The target is a Type I restriction enzyme R protein N-terminal domain-containing protein from Cytophagales.

Target sequence: MYPDLNLPAADLKLTREKGEICVYDIIRKKNIVLTPEEWVRQHFIHYLIHTCKYPKTLFKVETGLQYNTLQKRSDIKVYSRHSTVFMLVECKSFSIALSEYTLKQIAAYNKTIEAEWLVITNGLQHYAFQRVMEGDEIEFVKRKELPAYPIFK

Starting minibinder: MLFVDLEKTPEGKIRLRVRTPRVTFDREVSSFQEFAQAMWELFQQAFELEDPRLGRVLRILWRPFIRFEQENQDDGGDGDTFRFRFAAR

The two are predicted to dock like this:
Amino acid sequence: MYPDLNLPAADLKLTREKGEICVYDIIRKKNIVLTPEEWVRQHFIHYLIHTCKYPKTLFKVETGLQYNTLQKRSDIKVYSRHSTVFMLVECKSFSIALSEYTLKQIAAYNKTIEAEWLVITNGLQHYAFQRVMEGDEIEFVKRKELPAYPIFK
Amino acid sequence: MLFVDLEKTPEGKIRLRVRTPRVTFDREVSSFQEFAQAMWELFQQAFELEDPRLGRVLRILWRPFIRFEQENQDDGGDGDTFRFRFAAR
């Protein structure tokens, strides 16, 4: 379904509600207004679950302004099986170019969240960074591929 | 009747016009970002009207511009940029 992204096609359920196009969010379990950013987010959620085989029950999706930091929050969290955050994903509209500023924003947010992996995506470009310890400091190292989810049966 | 036209304006912009019995769509765009927004608007109309002709217009217009944008993506020199694969593992 168009507009195409650089992600696998997703079986999104679109509806018409009061003059707006809505999409069913399988994580938040409700219809939400479809925007270009939401188009990217929904495709990425489906990609992680259906292609990468990440466990759906460990997903949380939050949008909007973070109360405590006055910064916009990341869109997708995937938890580990040990109650830590495994991956934090920032989704942007496919019309917005990703930049170092995008990475700096999610990295700042991650100071509180401490996710092992940071991903930024606009659906056409994707960048993944792994949190690593360098001596006593924490760094984010760019990686070529997303990780497998660390605990499979 | 379906009318679709793309032309370069004297100012160097691209003018996109799409016309059907139910739709008049006329936008000038000067960047990929503006083009992507115009395609989003056209997608919304195609969905609302359930018009397969508009769906075909989107296919024709969107894929060439996505391919162009991908080929001009900044990879940071020798390309240690992470890229997702479409295929399952």

All structures and outcomes here come from computation, and none has been measured.

## Round 1

Is Trp40Phe + Arg63Gln predicted to strengthen binding? In the binder's first helix, Trp40 rests against target Pro3, Leu34, Thr35, Pro36, Trp39 and Phe94. In its second, Arg63 hydrogen-bonds to target Tyr2 and forms a salt bridge with Asp4.

No, predicted binding is far weaker. No reliable pose emerges, perhaps because two anchors are disturbed at once.

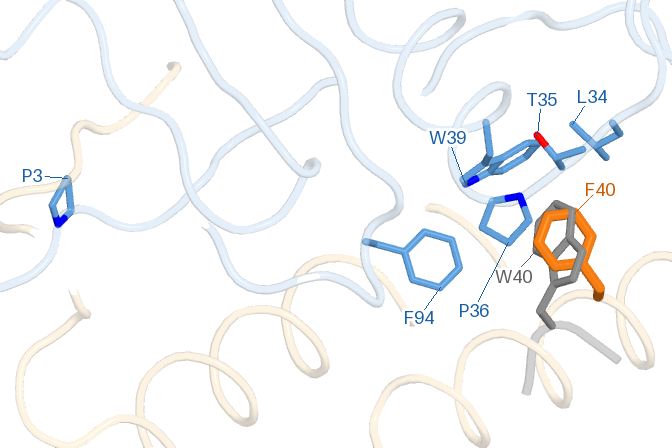
Trp40Phe is shown with the old side chain gray, the new one orange, and target residues, including Pro36, Trp39 and Phe94, blue. Only one of the repeated predictions is pictured each time, with dashes for its possible hydrogen bonds; the text follows the consensus of the predictions, so the two can differ.

## Round 2

Is Glu50Asp + Phe82Val a downgrade from the start? Both are loop positions: Glu50 grazes target Arg16, while Phe82 contacts target Tyr127, Ala128 and Arg143 through Glu145.

Yes, a predicted downgrade. Asp50 still grazes Arg16, but Val82 only brushes Tyr127, and binder Phe84 leaves target Phe44 and Tyr47. Lost packing may matter in this pose.

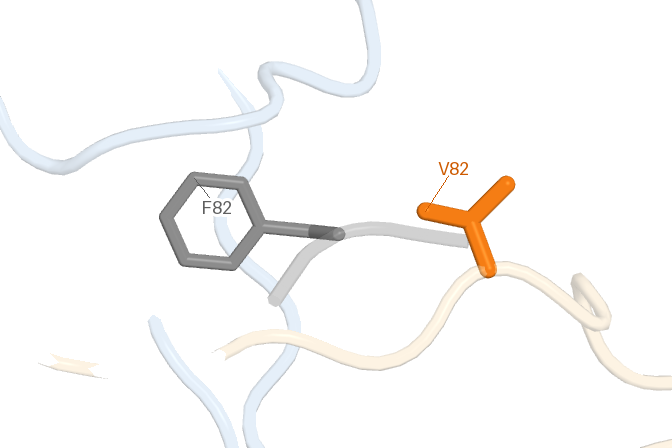
Phe82Val is shown with the old binder laid onto the new pose.

## Round 3

Does pairing two of those swaps, Trp40Phe + Glu50Asp, improve the starting binder?

No, it is predicted to be worse. In a shifted pose, Phe40 gains target Tyr2 but loses Pro3, Leu34 and Trp39. The smaller ring probably fills this hydrophobic site less well, though Asp50 may share the blame.

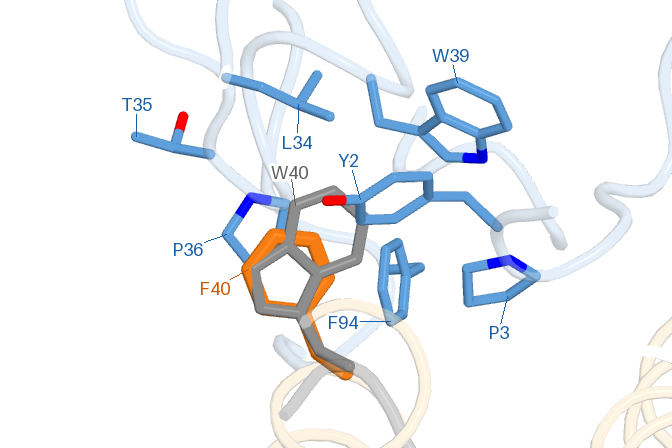
Trp40Phe appears among target residues including Tyr2, Trp39 and Phe94.

## Round 4

Does Gln70Tyr + Asp74Met gain or lose affinity? In the third helix, Gln70 skims target Asn6 and Asp74 has no lasting partner.

It loses predicted affinity. Both new side chains reach target Gln125, and Tyr70 also meets Leu124, but binder Phe86 leaves target Pro8. The added packing may come at the tail's expense.

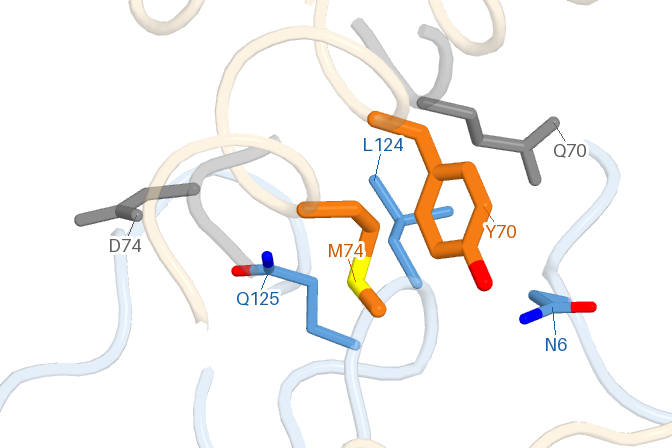
Gln70Tyr + Asp74Met is shown with target Asn6, Leu124 and Gln125.

## Round 5

Is Glu48Leu + Pro52Arg expected to bind more strongly? Glu48, in the first helix, lies against target Arg16, while Pro52, in the second, makes no regular contact.

Yes, predicted binding is stronger, and this becomes the current lead. Leu48 meets target Ile21, and a shift brings binder Trp40, Gln44 and Phe47 onto target Tyr2. Pairing two aliphatic side chains plausibly helps, although Arg52, still without a partner, could act indirectly.

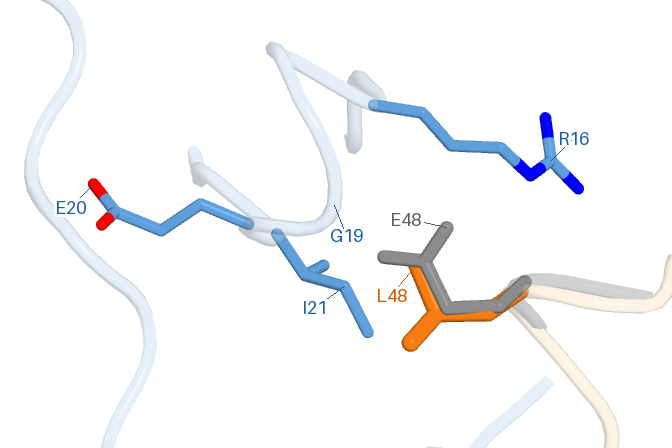
Glu48Leu is shown with target Arg16, Gly19, Glu20 and Ile21.

## Round 6

Is Gln33Arg + Gln70Phe a step down from the current lead? Gln33, in the first helix, touches target Ser95, and Gln70 now rests on target Asn6.

Yes, a predicted step down. Arg33 keeps Ser95, while Phe70 only grazes target Asn6 and Leu124. The pose moves, and binder Gln73 and Asp78 lose hydrogen bonds to the target backbone, but the cause of the decline is unclear.

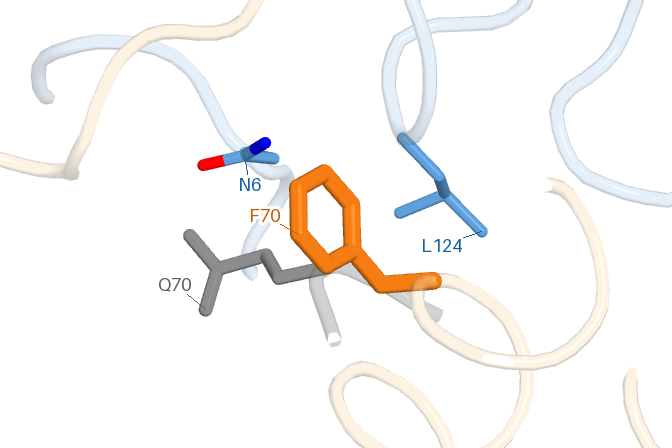
Gln70Phe appears beside target Asn6 and Leu124.

## Round 7

Does Leu48Arg + Glu69Phe make a better binder? Leu48 contacts target Ile21, and Glu69, in the third helix, contacts target Leu124.

No, the prediction is far worse. Both contacts persist, and Arg48 hydrogen-bonds to the backbone of target Gly19, but binder Trp40, Gln44 and Phe47 slip off target Tyr2. The new bond may favor a poorer helix placement.

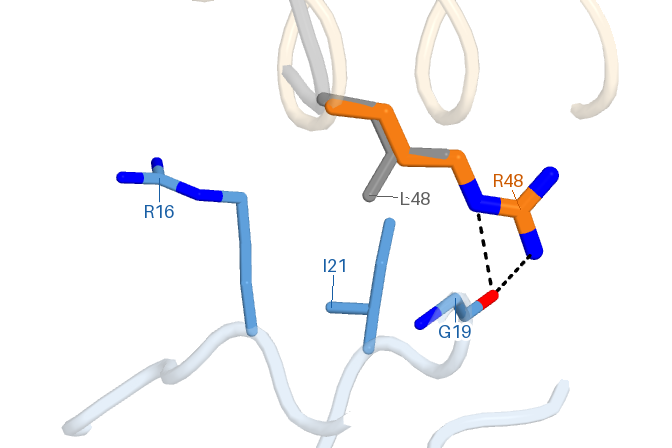
Leu48Arg is shown with target Arg16, Gly19 and Ile21.

## Round 8

Does affinity rise or fall with Met39Ala + Asp78Ser? Met39, in the first helix, has no stable target partner, while Asp78, in the tail, hydrogen-bonds to the backbone of target Lys144.

Predicted affinity falls. Neither new residue engages the target, and binder Trp40 and Gln44 lose target Tyr2. Methionine may support the helix from within the binder, though the swaps are not separated.

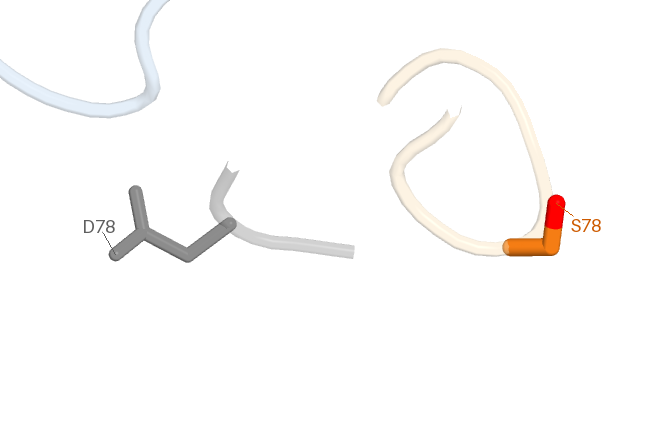
Asp78Ser is shown with the old binder superimposed on the new pose.

## Round 9

Is Gln37Met + Phe47Val predicted to bind more tightly? Both lie in the first helix, where Gln37 lacks a consistent contact and Phe47 touches target Tyr2, Leu14, Arg16 and Ile21.

Yes, modelled binding is tighter, and both swaps join the current lead. Met37 reaches target Pro36 and Ser95, while Val47 meets target Met1, Tyr2 and Ile21. Methionine may extend the hydrophobic patch around binder Trp40, and valine may fit more compactly; either could explain the gain.

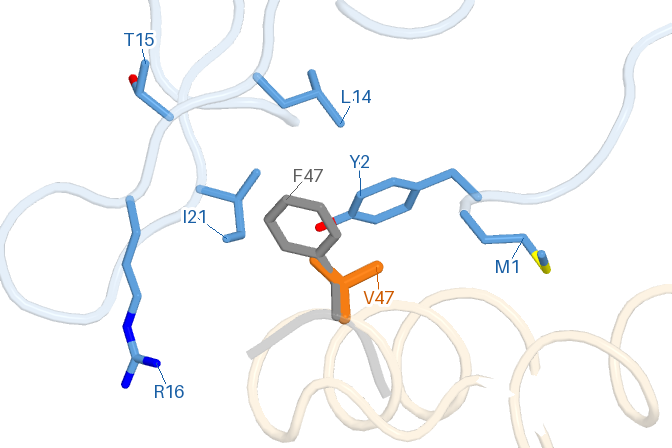
Phe47Val appears among target residues including Met1, Tyr2, Arg16 and Ile21.

## Round 10

Should Ala36Ser + Leu48Gln count as a downgrade? Ala36, in the first helix, sits against target Phe94 and Ser95, and Leu48 against target Arg16 and Ile21.

Yes, a large predicted downgrade. Ser36 keeps only Phe94, Gln48 hydrogen-bonds to the backbone of target Gly19, and binder Trp40 and Val47 shift off target Tyr2. This echoes Round 7, suggesting that polar side chains suit this face poorly.

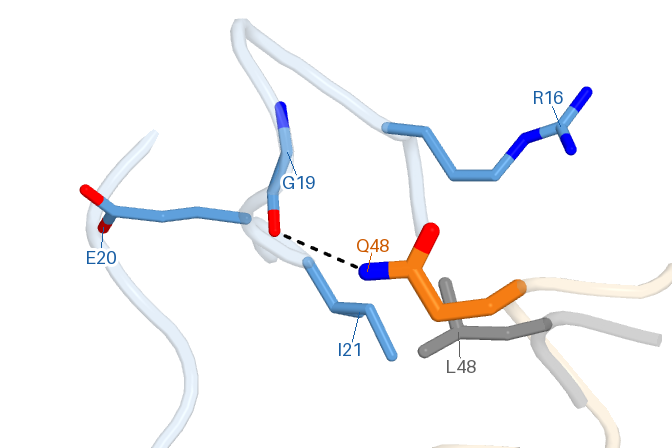
Leu48Gln is shown with target Arg16, Gly19, Glu20 and Ile21.

## Round 11

Does Gln73Ala + Asp78Val improve the binder? Gln73, in the third helix, touches target Gln125 and hydrogen-bonds to the His126 backbone, as Asp78 does to that of target Lys144.

No, it is predicted to be about the same. Ala73 keeps Gln125, but both bonds vanish. They seem dispensable, which points toward Met39Ala as the problem in Round 8.

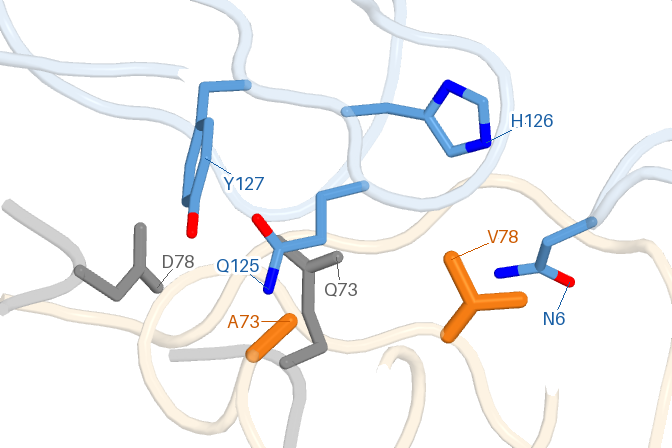
Gln73Ala + Asp78Val is shown with target Asn6, Gln125, His126 and Tyr127, the old binder overlaid on the new pose.

## Round 12

Does Asp78Gln + Arg83Tyr gain or lose affinity? In the tail, Asp78 holds target Lys144, and Arg83 forms salt bridges with target Glu137 and Glu139.

Neither; predicted affinity is essentially unchanged. Both positions let go of the target. The salt bridges may be worth little because water competes for the charges.

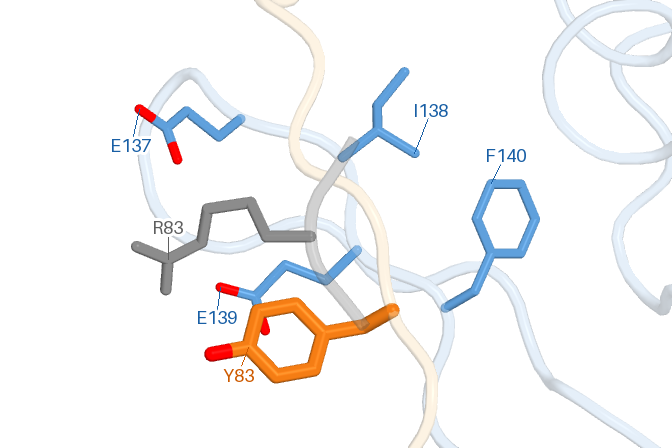
Arg83Tyr appears with target Glu137 through Phe140.

## Round 13

Is Gln33Glu + Leu48Arg expected to strengthen binding? Gln33 touches target Ser95, while Leu48 contacts target Ile21 and Arg16, bonding to the latter through its own backbone.

No, predicted binding is weaker. Glu33 keeps Ser95, but Arg48 merely skims target Arg16, Gly19 and Ile21, and binder Arg59 loses its salt bridge to target Asp4. Losing leucine's packing is the likelier cause.

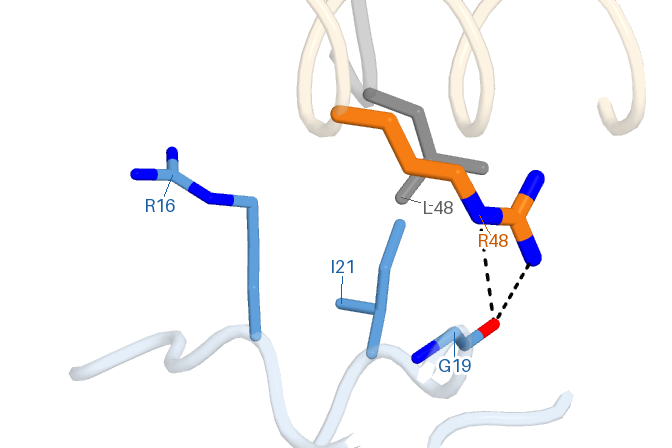
Leu48Arg appears beside target Arg16, Gly19 and Ile21.

## Round 14

Is Gln73His + Asp80Pro a step backward? Gln73 contacts target Gln125 and His126, and Asp80, in the tail, shares a backbone hydrogen bond with target Lys142.

No, the prediction is a lateral move. Neither replacement keeps a firm contact, again suggesting that these hydrogen bonds add little.

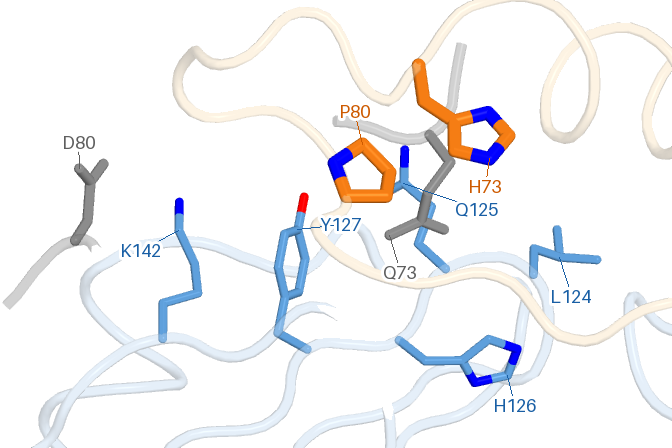
Gln73His + Asp80Pro is shown with target Leu124 through Tyr127 and Lys142.

## Round 15

Does Asp80Ala + Arg83Asn make a better binder? Asp80 pairs with the backbone of target Lys142, and Arg83 with target Glu137 and Glu139.

No, computed binding is comparable. Both new residues only brush the target, while binder Phe82 settles onto target Tyr127. The tail seems able to find alternative resting places.

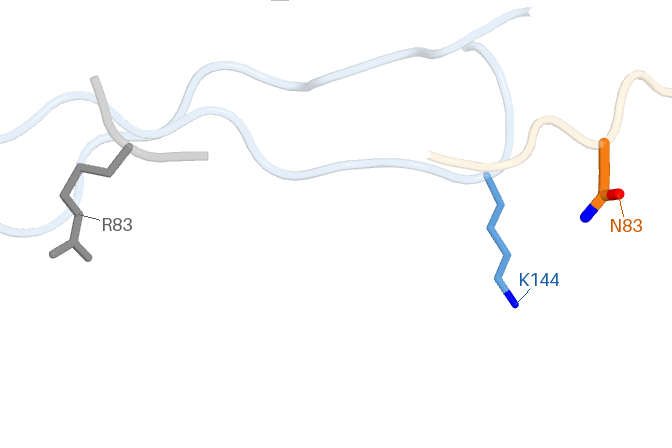
Arg83Asn is shown near target Lys144, with the old binder laid onto the new pose.

## Round 16

Does Thr81Ile + Phe82Gln raise or lower affinity? In the current lead, Thr81 touches target Glu139, while Phe82 contacts target Leu103 and shares a backbone bond with Phe140.

Neither; modelled affinity holds level. Both positions disengage, and binder Glu50 gains a salt bridge to target Arg16, which may compensate. Phe82 had different partners in Round 2, so its value may depend on the pose.

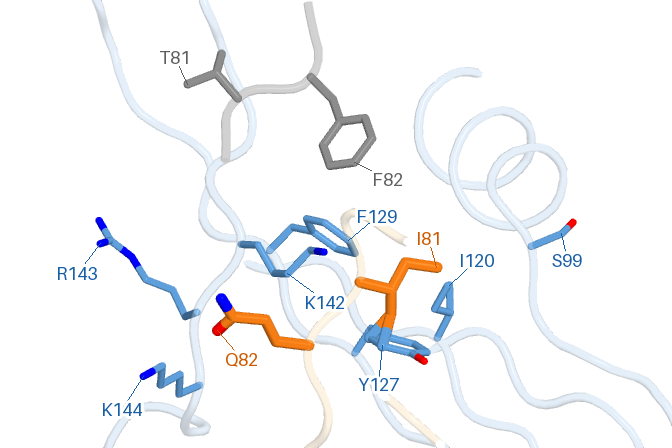
Thr81Ile + Phe82Gln appears with target residues including Tyr127 and Lys142, the old binder overlaid on the new pose.

## Round 17

Is Gln33Arg + Arg67Pro predicted to bind more strongly? Gln33 rests on target Ser95, and Arg67, in the loop after the second helix, has no settled partner.

Yes, predicted binding is stronger, and both swaps are kept. Arg33 retains Ser95. As the pose shifts, Pro67 and binder Trp62 meet target Leu124, and binder Ile66 reaches target Asn6. Since Gln33Arg was also part of a losing pair, proline's nonpolar ring is the likelier contributor, though it is never tested alone.

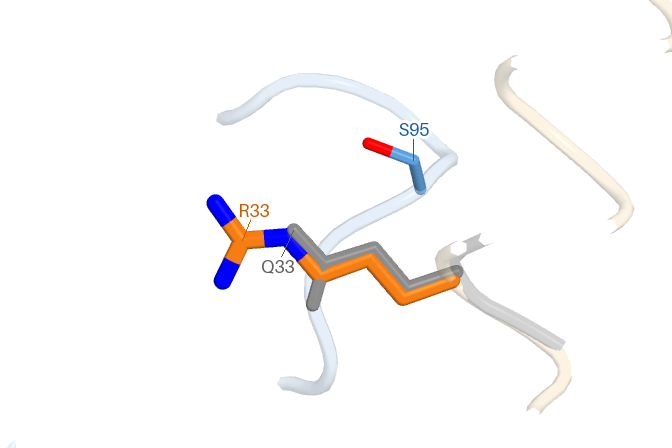
Gln33Arg is shown beside target Ser95.

## What does this target want from a binder?

The best design carries Gln33Arg + Gln37Met + Phe47Val + Glu48Leu + Pro52Arg + Arg67Pro and is predicted to bind far better than the start.

Final sequence: MLFVDLEKTPEGKIRLRVRTPRVTFDREVSSFREFAMAMWELFQQAVLLEDRRLGRVLRILWRPFIPFEQENQDDGGDGDTFRFRFAAR

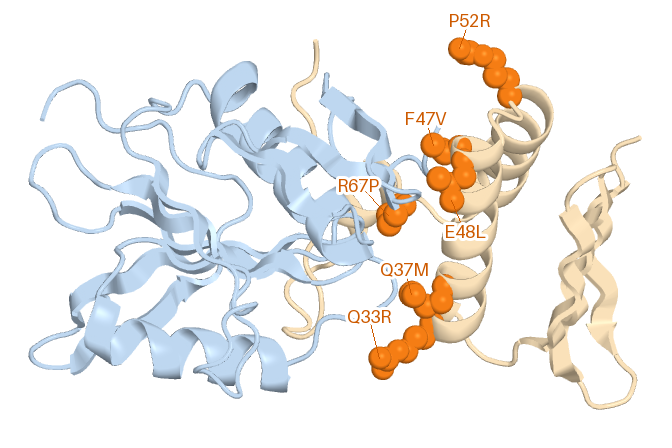
The final complex shows the target in pale blue, the binder in pale orange and the changed side chains as orange spheres.

The predictions favor a hydrophobic face on the binder's first helix. Its center is a large aromatic, Trp40, against target Pro3, Pro36, Trp39 and Phe94. Small Ala36 and flexible Met37 lie near target Ser95, while Phe43, Val47 and Leu48 together cover the target's N-terminus and Ile21. Further along the binder, Arg59 pairs with target Asp4, and nonpolar Trp62 and Pro67 cover target Leu124.

Because every swap comes paired, single-position lessons are inferences. The predictions argue against shrinking binder Trp40 or Met39, putting polar or charged residues at 48, or putting aromatics at 70. Polar contacts from binder positions 73, 78, 80 and 83 appear expendable, so the predictions favor preserving the first helix's packing over securing the tail.